Scientist: The target is the N-acetyltransferase YhdJ from Bacillota: MKIKELITEKEWRSAYKVMHQLRTHLDETSYLDLVKEAVEIDRYHLVALYEGSKIVAVVGFKAMTTLYYGRFVWVCDLVTAEESRSKGYGEQLLTFVHQWAEDHHFSSVALSSGLQRQDAHRFYEDKMAYSKVSYVFKKAL

The starting nanobody, numbered sequentially along its chain, is: QVQLVESGGGLVQAEGSLRLSCLVSGDVSSAAVLGWYRQAPGKQREFVARIWNFVPPKYADSVRGRFTISKDNSKKTLYLQMGSLQPEDTAVYYCRLHSGRSYWGQGTQVTVSS

All structures and outcomes here come from computation, not from measured binding.

What happens to affinity with Arg50 to Lys and Val55 to Pro in the binder's CDR2?

Colleague: Arg50 lies against the target's Gln99 and forms a salt bridge with Asp103, while Val55 grazes Ile3 and Phe96. Predicted affinity rises, and this mutant becomes the parent. Lys50 keeps the bridge and hydrogen-bonds to Gln99, whereas Pro55 makes no lasting contact. Lysine may fit this polar spot better, though either replacement could be responsible.

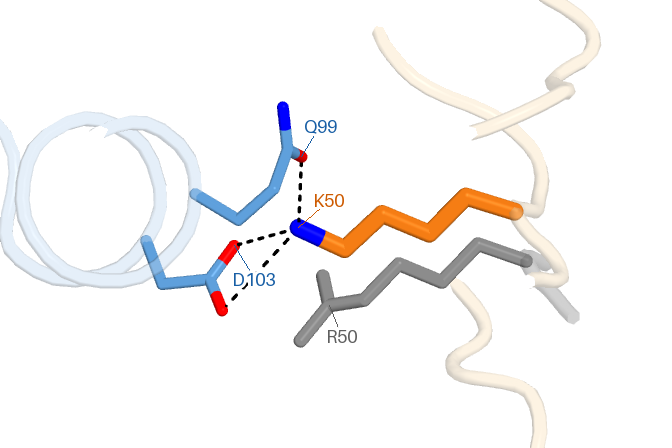
Arg50 to Lys beside the target's Gln99 and Asp103, with the old side chain gray, the new one orange and target residues blue. Each close-up shows one of several predicted models, with close polar atoms joined by dashes; the discussion ignores those that don't recur across predictions.

Scientist: What do Ser29 to Tyr and Ser30 to Asn, in CDR1, do to affinity?

Colleague: Ser29 hydrogen-bonds to the target's Glu91, and Ser30 brushes Gln92. They lower predicted affinity sharply. No reliable binding arrangement emerges, so I can only suggest that the larger side chains crowd the helix.

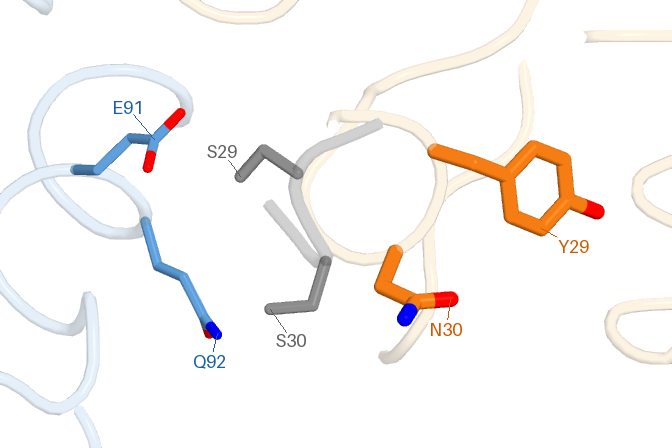
Ser29 to Tyr and Ser30 to Asn, overlaid on the earlier pose near the target's Glu91 and Gln92.

Scientist: Does Lys50 to Gly with Gly100 to Arg weaken or strengthen the association?

Colleague: Lys50 holds the target's Gln99 and Asp103, and Gly100 in CDR3 skims Lys127, Met128 and Ala129. The mutant weakens it greatly in the model, leaving its position uncertain. Glycine cannot form the salt bridge, and arginine may be repelled by Lys127.

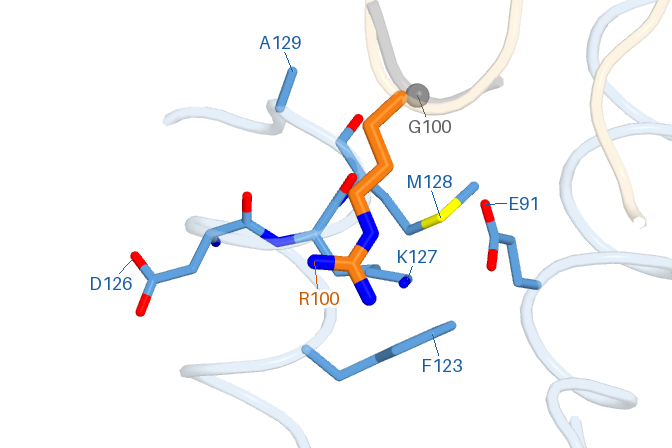
Gly100 to Arg, overlaid on the earlier pose near the target's Lys127, Met128 and Ala129.

Scientist: What is the net effect of Arg96 to His and Gly100 to Tyr?

Colleague: Arg96, in CDR3, pairs with the target's Glu102, and Gly100 sits lightly against the stretch from Lys127 to Ala129. A large net loss is predicted, with no dependable pose. Histidine is shorter and mostly neutral, so it probably gives up the salt bridge, and tyrosine may lack room.

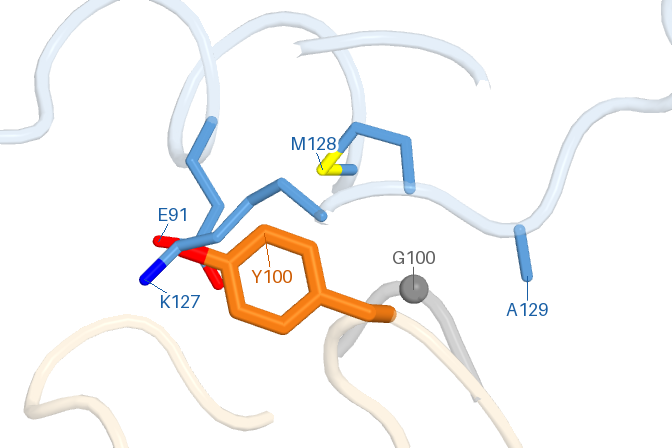
Gly100 to Tyr, overlaid on the earlier pose near the target's Lys127, Met128 and Ala129.

Scientist: How do Lys50 to Leu, Ser99 to Gly and Gly100 to Val look?

Colleague: Besides the Lys50 and Gly100 contacts, this involves the hydrogen bond from the binder's Ser99 to the target's Glu91. Very poor: predicted binding deteriorates, and the complex has no convincing arrangement. Gly100 may need to stay small, but each mutant replacing it also removes a salt-bridging residue, so the causes are tangled.

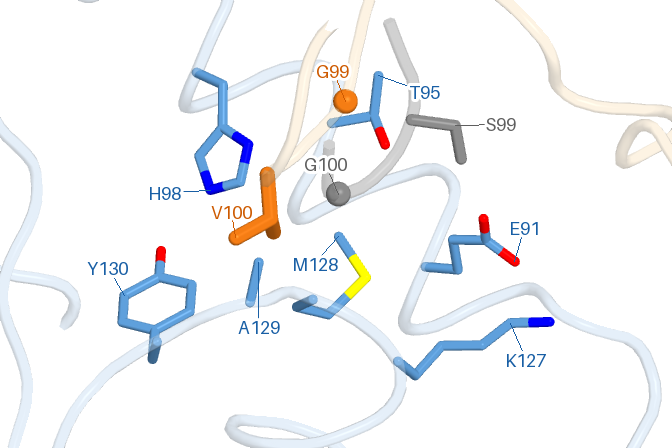
Gly100 to Val and Ser99 to Gly, overlaid on the earlier pose near the target's Glu91, Thr95 and Lys127.

Scientist: What happens with Ala31 to Asn, Lys50 to Arg and Lys58 to Thr?

Colleague: Ala31 in CDR1 rests on the target's Glu91 and Gln92, both lysines bridge to Asp103, and Lys50 also bonds to Gln99. Predicted affinity falls. Asn31 adds hydrogen bonds to Glu91, Gln92 and the Gly88 backbone, and Arg50 keeps its bridge, but Thr58 loses touch. The new bonds may not repay the lost charge pair, since polar groups must shed water to form them.

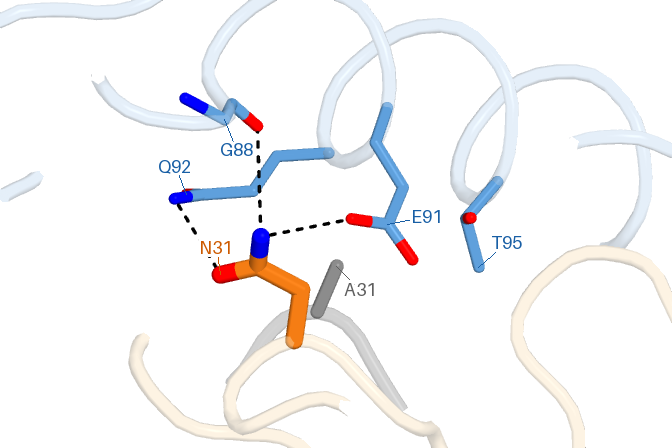
Ala31 to Asn beside the target's Gly88, Glu91 and Gln92.

Scientist: What does His98 to Tyr, in the binder's CDR3, do to affinity?

Colleague: That histidine hydrogen-bonds to the target's own His98. The replacement raises predicted affinity and is carried forward. Tyr98 retains a hydrogen bond and also presses against the target's Thr95 and His98. The larger ring probably covers the helix better, even though the binder's Ser99 loses its bond to Glu91.

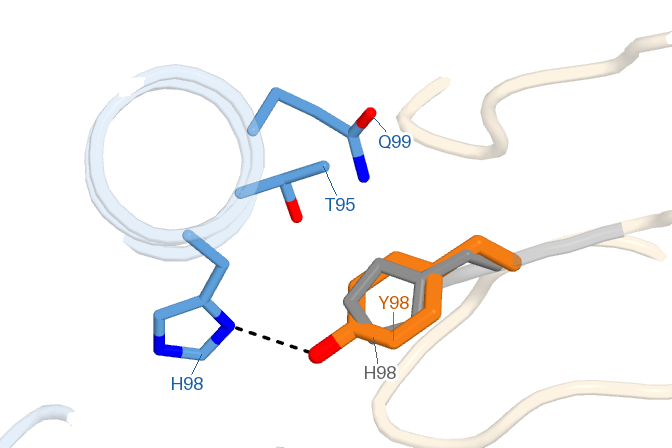
The binder's His98 to Tyr beside the target's Thr95, His98 and Gln99.

Scientist: Do Trp52 to Met, Phe54 to Tyr and Ser99 to Gln weaken or strengthen the association?

Colleague: In CDR2, Trp52 leans on the target's Gln99, and Phe54 nestles among Met1, Lys2, Ile3, Leu49 and Gln92. Ser99 now just brushes Glu91 and Lys127. They do neither in the prediction, so the parent stays. Tyr54 shifts to Ile3 and Phe96, the binder's Met52 and Gln99 find no stable partner, and Pro55 loses its recently gained hold on Ile3 and Phe96. The contacts don't explain why binding holds up.

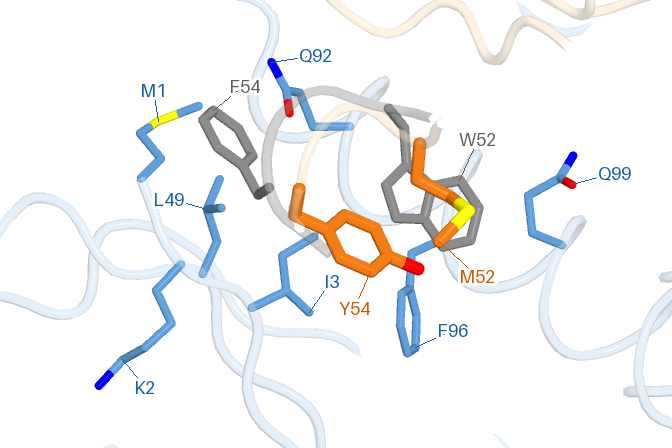
Phe54 to Tyr and Trp52 to Met near the target's Ile3, Leu49, Phe96 and Gln99.

Scientist: What is the net effect of Ser29 to Ala and Phe54 to Thr?

Colleague: Ser29 bonds to the target's Glu91, and Phe54 fills the patch around Ile3 and Leu49. The model gives a net loss. Ala29 has no hydroxyl to offer Glu91, and Thr54 hydrogen-bonds to Gln92 but falls short of Leu49. Both the missing bond and the smaller hydrophobic surface could matter.

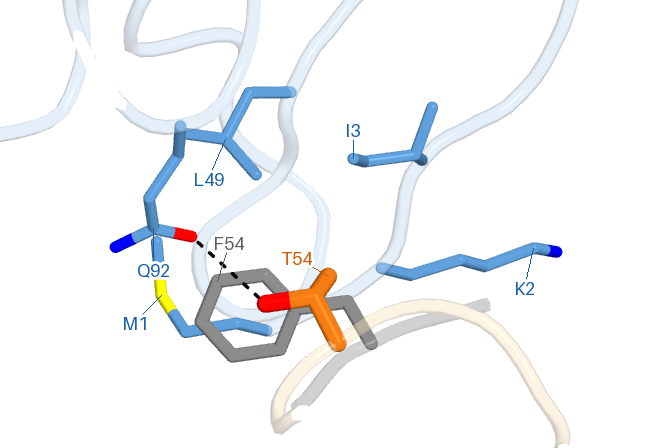
Phe54 to Thr near the target's Met1, Lys2, Ile3, Leu49 and Gln92.

Scientist: How do Phe54 to Tyr, Pro55 to Val and Ser99 to Gln look?

Colleague: Phe54 occupies that same patch, Pro55 rests on the target's Ile3 and Phe96, and Ser99 is only loosely engaged. Promising: predicted binding improves, and all three enter the parent. Tyr54 keeps the ring's contacts and gains a backbone-to-backbone hydrogen bond with Ile3. Val55 covers Ile3 and Phe96, while the binder's Gln99 has no steady partner. Removing proline may free the loop to meet the target's strand.

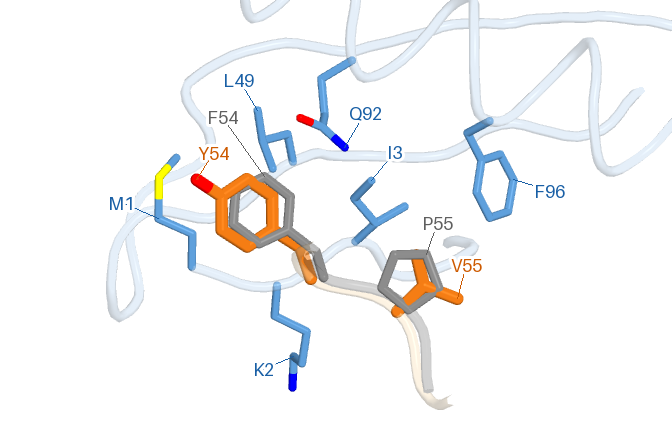
Phe54 to Tyr and Pro55 to Val near the target's Ile3, Leu49 and Phe96.

Scientist: What happens with Lys50 to Arg, Trp52 to Gln and Lys58 to Ser?

Colleague: Both lysines pair with the target's Asp103, and Lys50 and Trp52 contact its Gln99. Predicted affinity falls steeply. Arg50 keeps the salt bridge without the hydrogen bond, Gln52 only skims Gln92, Thr95 and Phe96, and Ser58 disengages. Losing hydrophobic bulk and a positive charge together is a plausible cause.

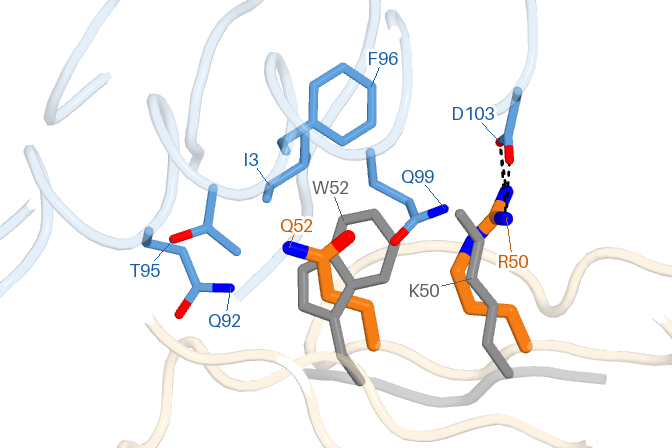
Lys50 to Arg and Trp52 to Gln near the target's Phe96, Gln99 and Asp103.

Scientist: What do Ala31 to Phe and Lys58 to Asp do to affinity?

Colleague: Ala31 sits on the target's Glu91 and Gln92, and Lys58 bridges to Asp103. They lower it greatly in the model. Phe31 extends the contact to Gly88, but Asp58 puts a negative charge beside Asp103, and Val55 slips off Phe96. Repulsion is the likeliest reason, though the bulky ring may contribute.

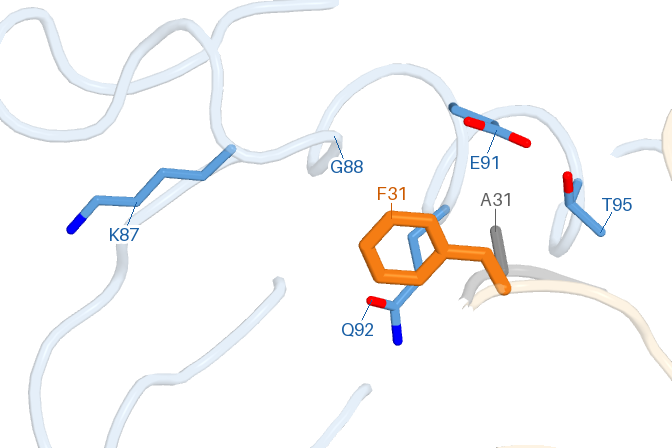
Ala31 to Phe beside the target's Gly88, Glu91 and Gln92.

Scientist: Does Lys50 to Arg with Tyr54 to Phe weaken or strengthen the association?

Colleague: Lys50 bonds to the target's Gln99 and Asp103, and Tyr54 covers Met1 through Ile3, Leu49 and Gln92. The pair is predicted to weaken it. Arg50 keeps the bridge but loses the hydrogen bond, and Phe54 keeps every partner except Lys2. I suspect the arginine, since every mutant restoring it fares worse, although it never comes alone.

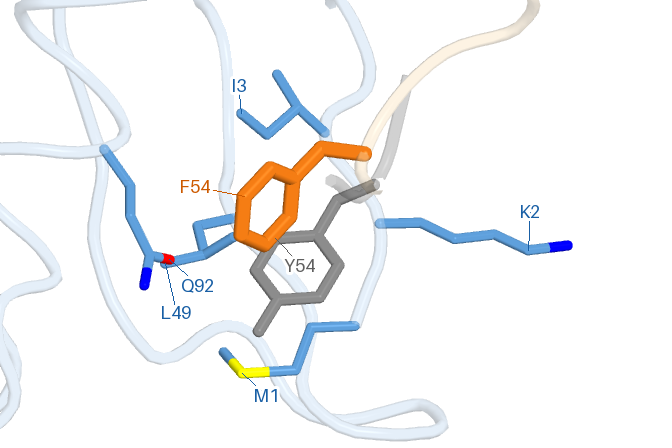
Tyr54 to Phe among the target's Met1, Lys2, Ile3, Leu49 and Gln92.

Scientist: What is the net effect of Trp52 to Met and Tyr54 to Phe?

Colleague: Trp52 lies on the target's Gln99, and Tyr54 is in its patch, with its backbone bonded to Ile3. A net gain is predicted, making this the parent. Met52 settles onto Thr95 and Phe96, and Phe54 preserves the tyrosine's contacts, although Lys58 loses its salt bridge. Flexible methionine may suit this hydrophobic surface, but context seems to matter, because it found no partner alongside Tyr54 and Pro55.

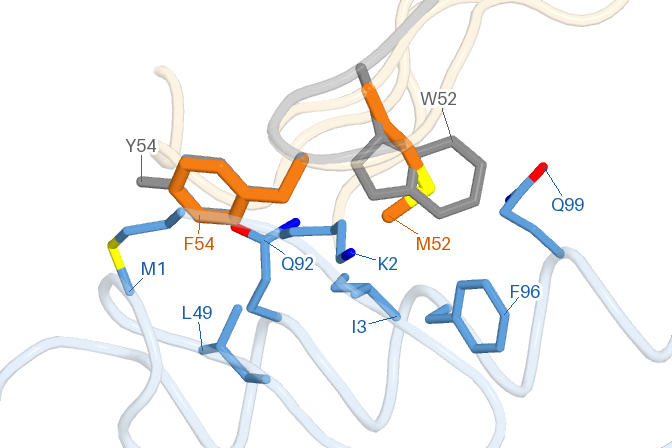
Tyr54 to Phe and Trp52 to Met near the target's Ile3, Leu49, Phe96 and Gln99.

Scientist: How does Val33 to His look?

Colleague: The binder's Val33, in CDR1, rests against the target's Gln99. Very poor, with predicted binding far weaker. His33 reaches Thr95 as well, and the Lys58 bridge returns, but Met52 comes off Thr95 and Phe96, and Val55 also leaves Phe96. The larger, polar ring probably displaces that hydrophobic packing.

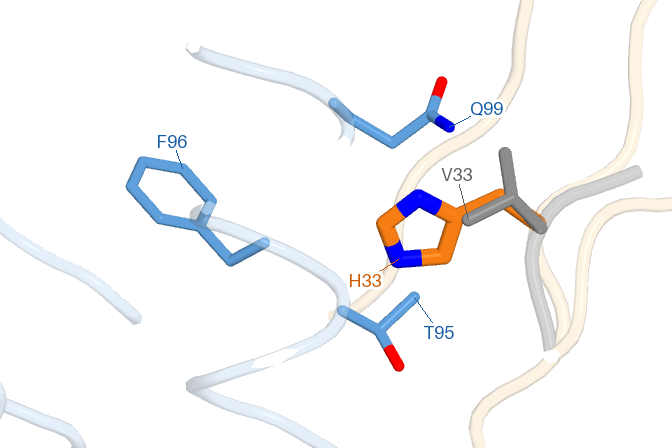
Val33 to His beside the target's Thr95, Phe96 and Gln99.

Scientist: What happens with Ser29 to Pro, Ala31 to Leu and Tyr98 to Val?

Colleague: Ser29 bonds to the target's Glu91, Ala31 touches Glu91 and Gln92, and Tyr98 covers its Thr95 and His98. Predicted affinity drops heavily, and the binder cannot be placed with confidence. Losing the serine hydroxyl and the tyrosine ring while adding bulk at 31 may disturb too much at once.

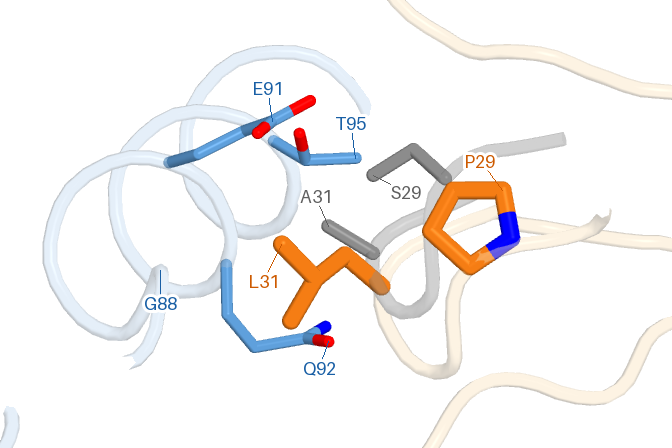
Ala31 to Leu and Ser29 to Pro, overlaid on the earlier pose near the target's Glu91 and Gln92.

Scientist: What do Ser29 to Gln and Phe54 to Trp do to affinity?

Colleague: Ser29 holds the target's Glu91, and Phe54 sits among Met1 through Ile3, Leu49 and Gln92. They lower predicted affinity. Gln29 bonds to Lys127 instead. Trp54 reaches Tyr89 and keeps the backbone bond, but no longer packs against Ile3. Both may be too large for the original fit.

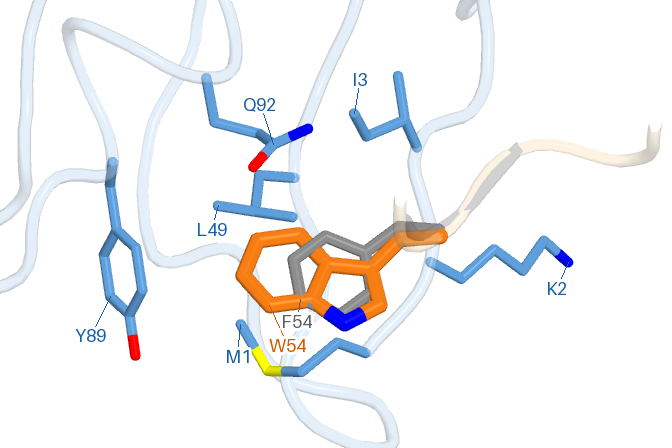
Phe54 to Trp near the target's Ile3, Leu49, Tyr89 and Gln92.

Scientist: Which design comes out best overall?

Colleague: The current parent, which differs from the start by Arg50 to Lys, Trp52 to Met, His98 to Tyr and Ser99 to Gln. It is predicted to bind far better, with a confidently modelled interface. Its sequence is: QVQLVESGGGLVQAEGSLRLSCLVSGDVSSAAVLGWYRQAPGKQREFVAKIMNFVPPKYADSVRGRFTISKDNSKKTLYLQMGSLQPEDTAVYYCRLYQGRSYWGQGTQVTVSS

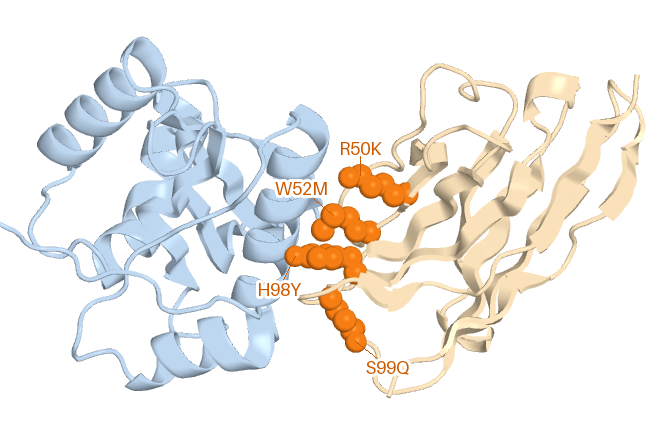
The final complex, with the target pale blue, the binder pale orange and side chains that differ from the start as orange spheres.

Scientist: So what does this target want from a binder?

Colleague: The predictions favor hydrophobic cover from CDR2: a phenylalanine or tyrosine at 54 against the target's Ile3 and Leu49, with Met52 and Val55 on Phe96. Along the target's helix, they favor Ser29 bonding to Glu91, compact residues at 31 and 33, and tyrosine at 98 over Thr95 and His98. The acidic end suits positive charges, with Lys50 and Lys58 toward Asp103 and Arg96 toward Glu102.

They disfavor a negative charge at 58, histidine at 33 and, less certainly, extra bulk at 29 or 100. The clearest evidence concerns positions 33 and 98, the only ones changed alone. Elsewhere the preferences are inferred from combined replacements, where new contacts often fail to make up for the predicted loss of existing ones.